Redesigning a nanobody against an ATP synthase subunit

The target is the ATP synthase F1 complex delta/epsilon subunit N-terminal domain-containing protein from Clostridia.

Target sequence: MKSFALKILTPERTAFDGIVECLTVTDVNGLVTVLSGHAPMVSVLAPGPLMLLADGKKHIGQTSAGLLHVTREETAVIVDSFEWDAEPKE

Starting nanobody, numbered sequentially along the chain: QVQLQESGGGLVQAGGSLRLSCAASGSVSNIRISGWYRQAPGKQREFVAISIGGRTEYAGSVKGRFTISRDNAKNTVYLQMNSLEPEDTAVYYCNVILRGQVYWGQGTQVTVSA

Backbone model:
């Protein structure tokens, strides 16, 4: 699966900066999925889940409202707050 | 509850400069996320510049020519645009994310003639 650069940014930190195969976020109209080669766009995000697939591994977190930037160079999630979901213990 | 007003657009020759301003009013406190976006006729709105906390990011097409800044005492966000090219012609919008809500300005026209 082809990959693309992703950043997840809050005012306090860069919560993620890496290469992913897939990003799914909650926009105001529902879930939006970004794959490699997605056309440039700016979208308004609603509070909700974010999922990314990096090196075959799924990571889930929660965002506030914010913006999604898709450009030719990278994809950025710009939000006031972001937290990764807790991983299950074994 | 938050209103944004852009100003500073206009007609300029290629190679020229403009400074856009975006004044925020209403229930405004410490602005931590602000940005500039633009939309040319027949195109989708695109990212230009963003300030997130103490960091800035720019679209590749404007790096080195445009600078985003902020005056917190005035609740005003700026975009300094240098070395303007005809491809920079668009309506420019400011944006603020505050208390988990997204606010947009009404836009200001920038026209760059050859």
């Amino acid at each position: 699966m082809k990959s693309f650069a992703l950043k997840i940014l809050t005012p306090e930190r860069t919560a993620f900066d890496g290469i992913v195969e897939c990003l799914t976020v909650t926009d105001v109209n529902g879930l939006v999925t970004v794959l490699s080669g997605h056309a440039p766009m700016v979208s308004v995000l609603a509070p909700g889940p974010l999922m990314l697939l990096a090196d075959g591994k799924k990571h889930i977190g929660q965002t506030s409202a914010g913006l999604l930037h898709v450009t030719r160079e990278e994809t950025a999630v710009i939000v006031d707050s972001f937290e990764w979901d807790a991983e299950p213990k074994e | 509850q938050v209103q944004l007003q852009e100003s500073g657009g206009g007609l300029v020759q290629a190679g020229g400069s403009l400074r856009l301003s975006c004044a925020a009013s209403g229930s405004v406190s410490n602005i931590r996320i602000s940005g500039w976006y633009r939309q040319a006729p027949g195109k989708q709105r695109e990212f230009v510049a963003i300030s997130i906390g103490g960091r800035t990011e720019y679209a590749g097409s404007v790096k080195g020519r445009f600078t985003i800044s902020r005056d917190n005492a005035k609740n005003t966000v700026y975009l300094q645009m240098n070395s303007l090219e005809p491809e920079d012609t668009a309506v420019y919008y400011c944006n603020v994310i505050l208390r988990g809500q997204v606010y947009w300005g009404q836009g200001t026209q920038v026209t760059v003639s050859a």

All structures and binding effects described here are computed, not measured.

The first mutant changes isoleucine 97 to valine in the nanobody's CDR3 loop, and predicted binding is essentially unchanged. Ile97 rests against the target's Gly66 and Leu67, whereas valine, one carbon smaller, only grazes that surface. A smaller nonpolar group seems tolerable here, but the starting design remains the parent.

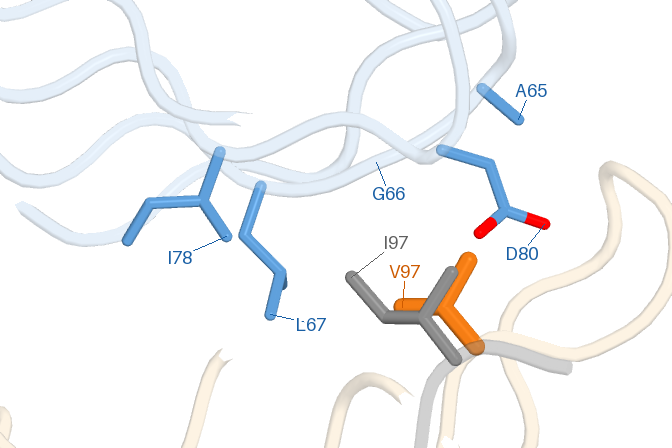
Isoleucine 97 (old side chain, gray) to valine (new, orange), with target Ala65, Gly66, Leu67 and Asp80 in blue. Each close-up shows one of several predicted models, with close polar atoms joined by dashes; only those that persist from model to model count as bonds in the text.

Changing isoleucine 97 to leucine makes predicted binding stronger. Leucine branches farther from the backbone and trades the target's Gly66 and Leu67 for Ala65 and Asp80. Binder Ile33 and Ile50 also gain contacts with target Val79 and His69, respectively, so the benefit may be spread across the interface. This mutant becomes the parent.

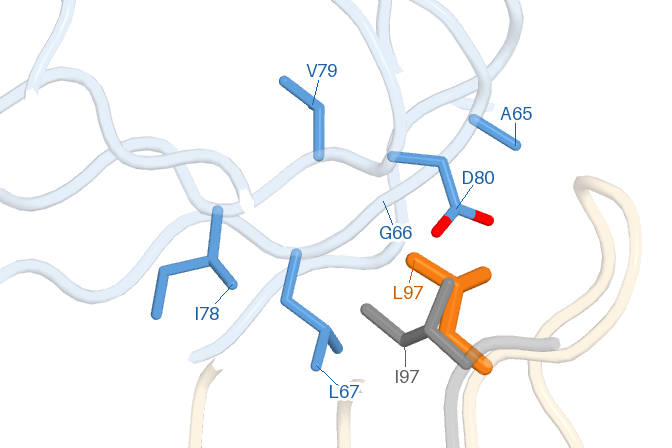
Isoleucine 97 to leucine, with target Ala65, Gly66, Leu67 and Asp80.

In CDR2, isoleucine 52 to leucine comes out level in the prediction and is not kept. The side chain still meets the target's Leu9 and Thr10 but lets go of Pro11 and Ile78, suggesting that it need not cover this whole patch.

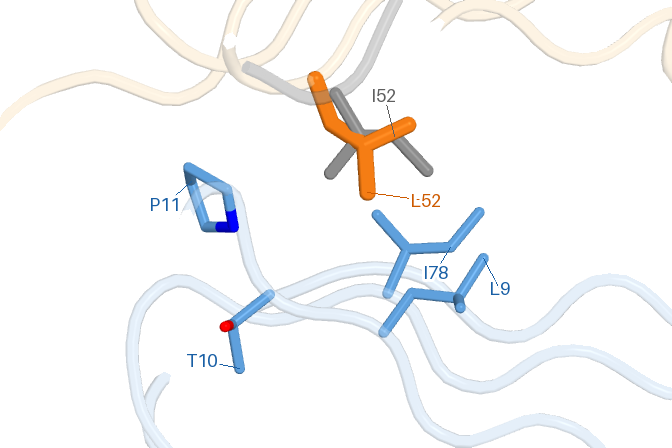
Isoleucine 52 to leucine, with target Leu9, Thr10, Pro11 and Ile78.

Serine 34 to alanine, in CDR1, leaves expected affinity about the same. Neither residue makes a lasting contact with the target, so the hydroxyl group has no evident partner there to lose. The parent stays.

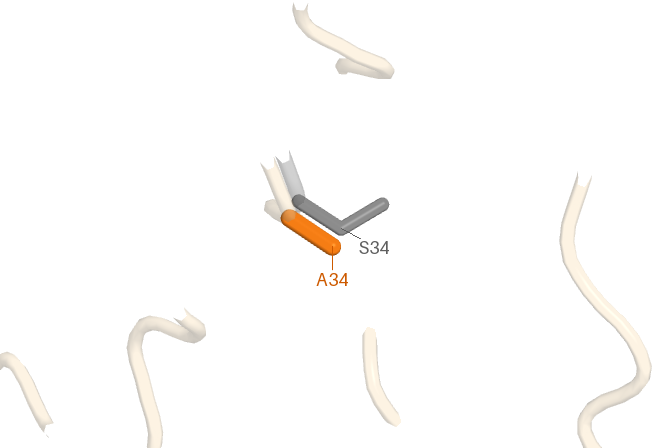
Serine 34 to alanine, with no target residue close enough to draw.

The mutant with glycine 54 to alanine, in CDR2, is predicted to bind better and becomes the parent. Neither residue steadily touches the target. Neighboring binder Arg55 gains contact with target Leu9 but loses its packing against Arg13 and its hydrogen bonds to the Thr10 and Arg13 backbone. These shifts do not clearly explain the gain; alanine may stiffen the loop.

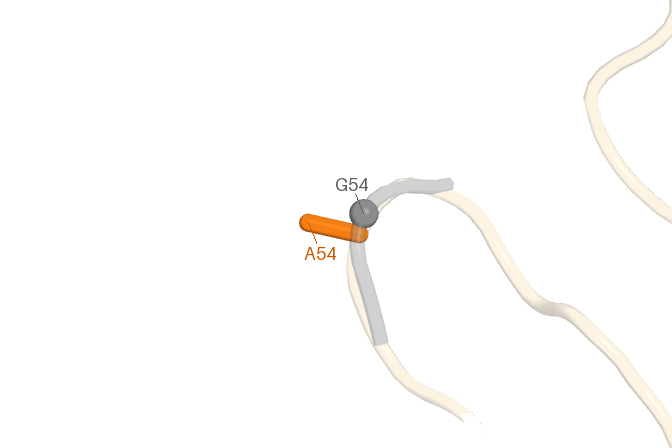
Glycine 54 to alanine, with no target residue within drawing range.

Serine 34 to alanine, repeated on this new parent, is again equivalent by the score. The position remains out of steady contact with the target, and serine is retained.

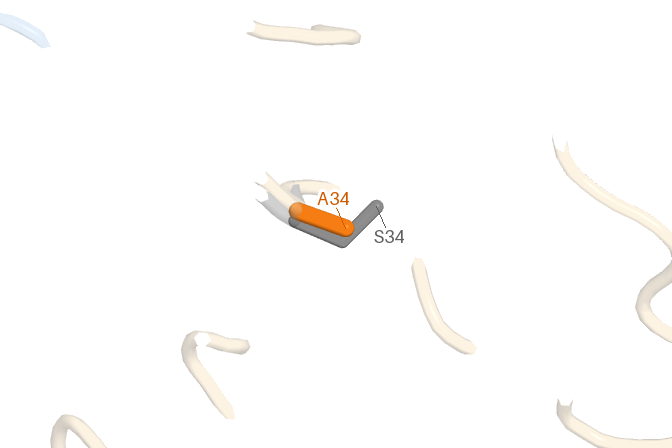
Serine 34 to alanine, with no target residue near enough to show.

With leucine 97 to threonine, predicted binding is much weaker. Leucine lies against the target's Ala65 and Asp80, which the shorter threonine scarcely reaches. Binder Tyr37 gains contact with target Leu67, and the backbone of binder Gly100 hydrogen bonds to Asp80, but these do not compensate. Since the similarly sized valine is tolerated in the starting design, polarity is a likelier cause than size alone. Leucine stays.

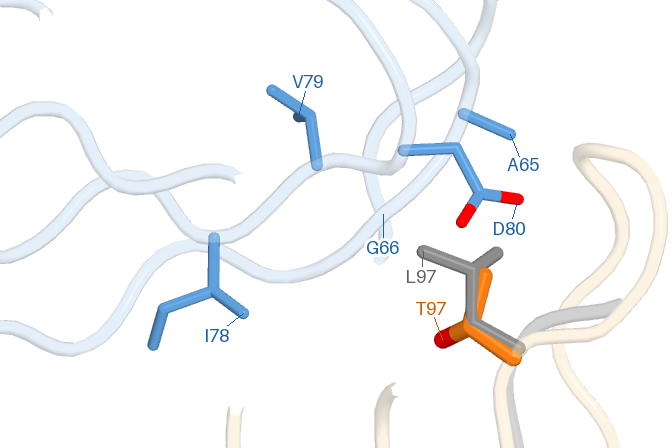
Leucine 97 to threonine, with target Ala65, Gly66, Val79 and Asp80.

Isoleucine 33 to proline, in CDR1, comes out far behind in the prediction and is discarded. Proline keeps the target's Pro11 and Ile78 but loses Val79 and Asp80. The adjacent binder Arg32 also loses its contact with Pro11 and its salt bridge to target Glu12. Proline's ring restricts the backbone, so it may distort the loop and displace its neighbor.

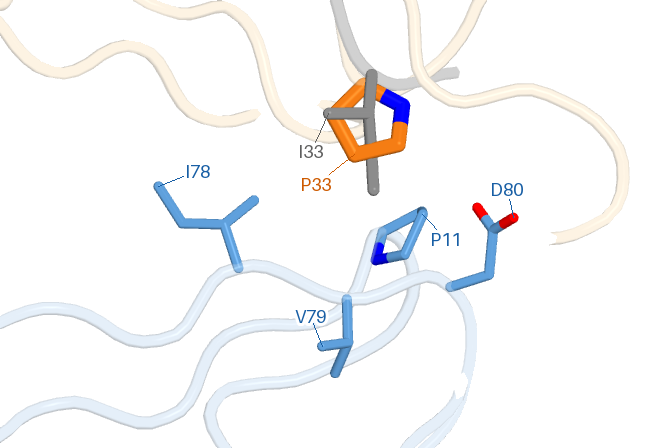
Isoleucine 33 to proline, with target Pro11, Ile78, Val79 and Asp80.

The next mutant combines asparagine 95 to arginine, leucine 97 to arginine and valine 102 to leucine, and is predicted to bind far worse. In the parent, these CDR3 residues respectively brush target Leu67, contact Ala65 and Asp80, and rest on Val44. The mutant cannot be placed reliably on the target and is dropped. Two long, charged side chains may suit this largely nonpolar surface poorly, but no single replacement can be blamed.

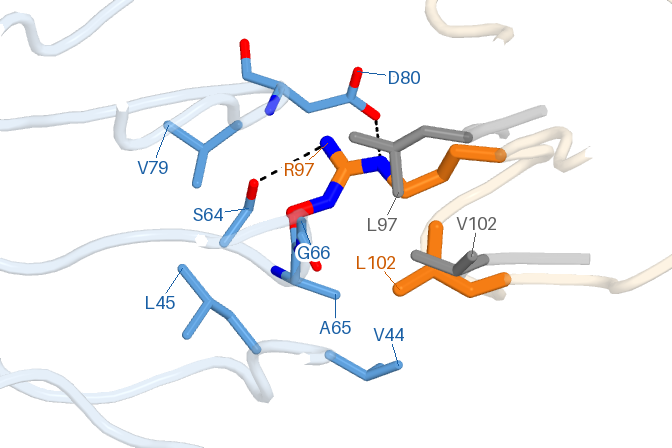
Leucine 97 to arginine and valine 102 to leucine, with target Val44, Ala65, Gly66 and Asp80.

Changing arginine 32 to glutamine is expected to reduce affinity. Both side chains lie against the target's Pro11, but only arginine forms salt bridges with Glu12 and Asp80. Positive charge appears valuable beside this acidic pair, and the parent keeps it.

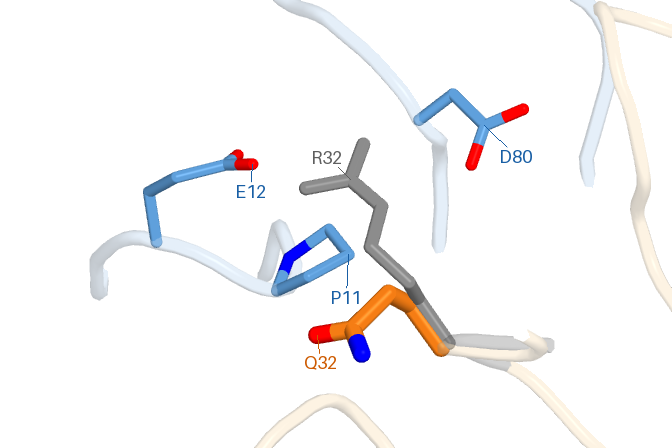
Arginine 32 to glutamine, with target Pro11, Glu12 and Asp80.

Together, serine 34 to alanine, threonine 56 to alanine and asparagine 95 to threonine come out ahead in the prediction, and all pass into the parent. Positions 34 and 56, the latter in CDR2, have no stable target contact before or after, while 95 still only brushes target Leu67. Elsewhere, binder Tyr37 and Phe47 gain contacts with target Leu67 and Thr71, respectively, and binder Arg55 recovers its hydrogen bond to the target's Thr10 backbone. Binder Ile50, Ile52 and Arg55 give up target His69, Ile78 and Leu9, in that order. The effect seems indirect and cannot be assigned to one replacement.

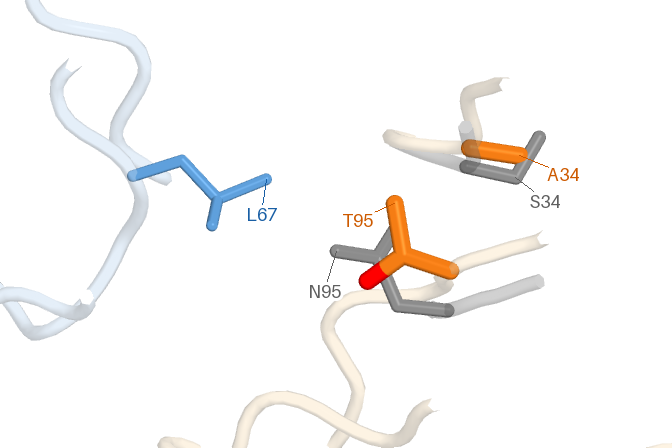
Asparagine 95 to threonine and serine 34 to alanine, with target Leu67.

Isoleucine 33 to glutamate is inferior by the score and is set aside. Glutamate still touches the target's Pro11 and Asp80 and hydrogen bonds to the Asp80 backbone, but it loses the nonpolar contacts with Ile78 and Val79. It also brings a negative charge close to that of Asp80, a repulsion that plausibly outweighs the new bond.

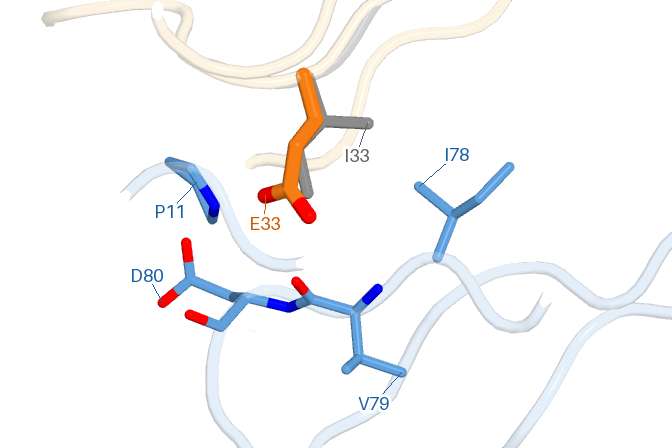
Isoleucine 33 to glutamate, with target Pro11, Ile78, Val79 and Asp80.

Returning leucine 97 to isoleucine makes little difference to predicted binding. In this parent, leucine contacts target Ala65, Gly66, Val79 and Asp80, while isoleucine settles on Gly66 and Leu67. Leucine is retained, although its earlier advantage apparently depends on the surrounding sequence.

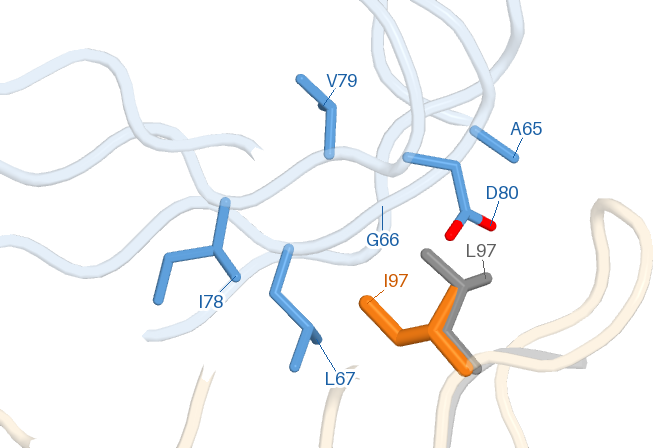
Leucine 97 to isoleucine, with target Ala65, Gly66, Leu67, Val79 and Asp80.

The mutant with isoleucine 33 to threonine is predicted to bind about as well as the parent, which stays. Threonine only skims target Pro11, Ile78 and Asp80, and binder Arg32 loses its salt bridge to Asp80. Binder Leu97 leaves target Ala65 and picks up Leu67 and Ile78, perhaps compensating. Threonine may be tolerated because it brings neither glutamate's charge nor proline's backbone restriction.

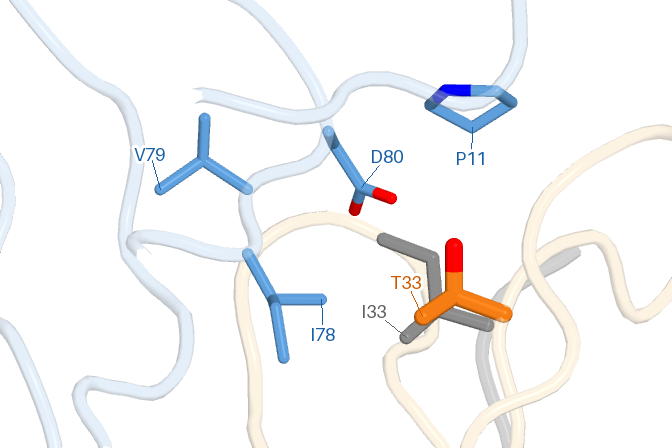
Isoleucine 33 to threonine, with target Pro11, Ile78, Val79 and Asp80.

Glycine 100 to glutamate, in CDR3, is neutral in the prediction and is not adopted. Glycine hardly touches the target's Ala65, whereas glutamate hydrogen bonds to its backbone. Such a bond may do little more than replace one with water.

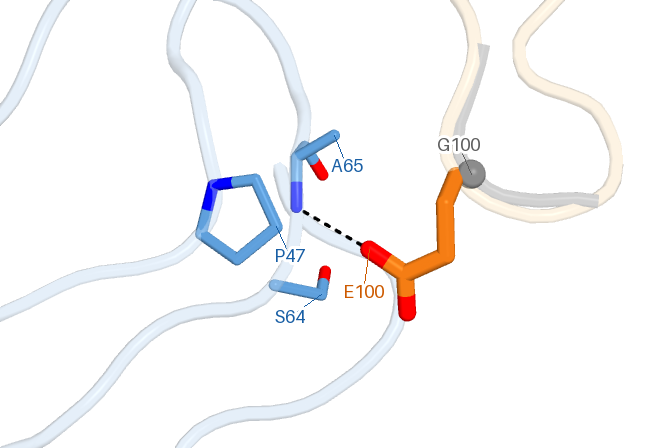
Glycine 100 to glutamate, with target Pro47, Ser64 and Ala65.

Predicted binding is weaker after changing threonine 95 to methionine. The longer methionine presses against the target's Leu67, which threonine only grazes, so the contacts do not explain the loss. There may be little room for a long side chain here, and threonine stays.

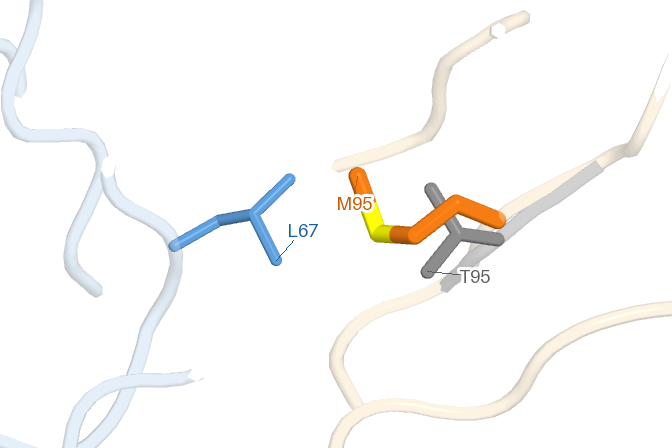
Threonine 95 to methionine, with target Leu67.

Glycine 100 to asparagine is expected to leave affinity much as it is. Like glutamate, asparagine hydrogen bonds to the backbone of target Ala65; meanwhile, binder Ile33 loses contact with target Asp80. Charged or neutral, a polar group here brings no apparent net benefit, and glycine remains.

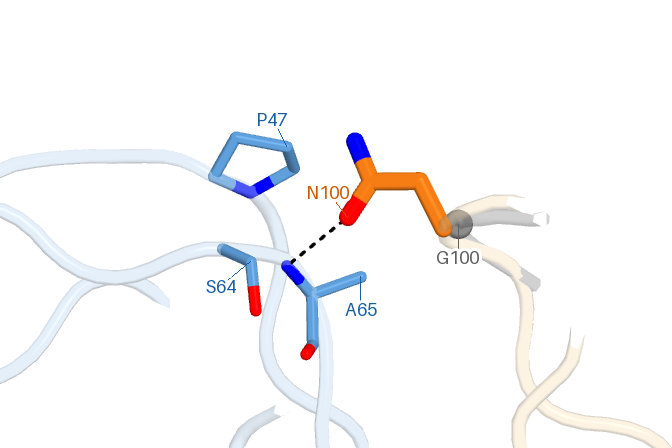
Glycine 100 to asparagine, with target Pro47, Ser64 and Ala65.

A mutant combining arginine 32 to methionine, arginine 55 to tyrosine and valine 102 to leucine is far inferior by the score and is rejected. No dependable bound arrangement emerges, so only the parent's contacts offer clues. Methionine cannot form the salt bridges to target Glu12 and Asp80, tyrosine may not reproduce the bonds to the Thr10 and Arg13 backbone, and leucine may fit differently against Val44, Gly66 and Leu67. These effects cannot be separated.

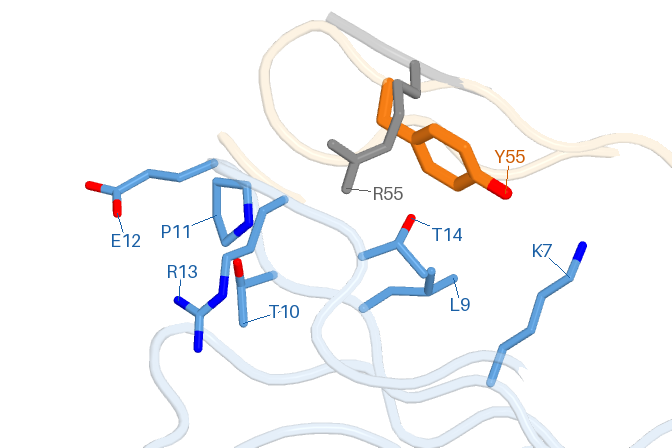
Arginine 55 to tyrosine, with target Leu9, Thr10, Pro11 and Arg13.

On its own, leucine 97 to arginine is expected to reduce affinity greatly. Arginine keeps contact with target Ala65 and Gly66, hydrogen bonds to the Ala65 backbone and forms a salt bridge with Asp80. However, it loses Val79, and binder Arg32 loses its own bridge to Asp80. One bridge thus replaces another, probably at the cost of burying a charge where a nonpolar group fits. The parent is unchanged.

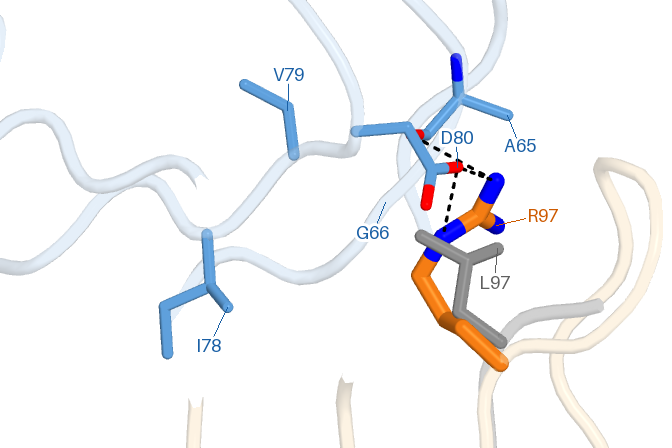
Leucine 97 to arginine, with target Ala65, Gly66, Val79 and Asp80.

The best design overall carries serine 34 to alanine, glycine 54 to alanine, threonine 56 to alanine, asparagine 95 to threonine and isoleucine 97 to leucine. It is predicted to bind far better than the starting nanobody, and its interface is modelled with confidence.

Final sequence: QVQLQESGGGLVQAGGSLRLSCAASGSVSNIRIAGWYRQAPGKQREFVAISIGARAEYAGSVKGRFTISRDNAKNTVYLQMNSLEPEDTAVYYCTVLLRGQVYWGQGTQVTVSA

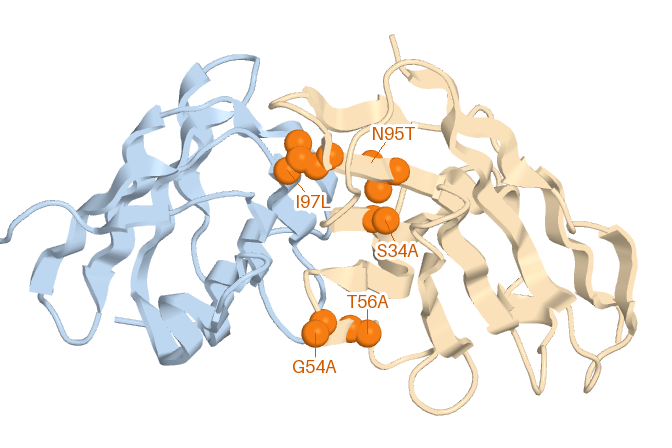
The final complex, with the target pale blue, the binder pale orange and side chains that differ from the start as orange spheres.

The predictions favor a binder that covers the target's strands with nonpolar side chains and meets its charges selectively. Binder Tyr37, Phe47 and Trp104, all framework aromatics, together cover target Val42, Leu67, His69 and Thr71, while binder Val102 covers Val44, Gly66 and Leu67. Binder Ile50 and Ile52 meet target Ile78 and the stretch from Leu9 to Pro11. Binder Arg55 bonds to the target backbone, and binder Glu57 pairs with target Lys7. Of these positions, only 52 is varied alone, and it accepts leucine.

The clearest predicted preferences in the binder are for an aliphatic residue at 97, leucine or isoleucine in the final setting, and for arginine at 32, facing target Glu12 and Asp80. Position 33 accepts isoleucine or threonine. Alanine at 54 is favored, as are Ala34, Ala56 and Thr95 as a set, although they make little or no target contact. The predictions disfavor threonine or arginine at 97, proline or glutamate at 33, methionine at 95 and loss of the charge at 32, and they give no reward for an added hydrogen bond at 100.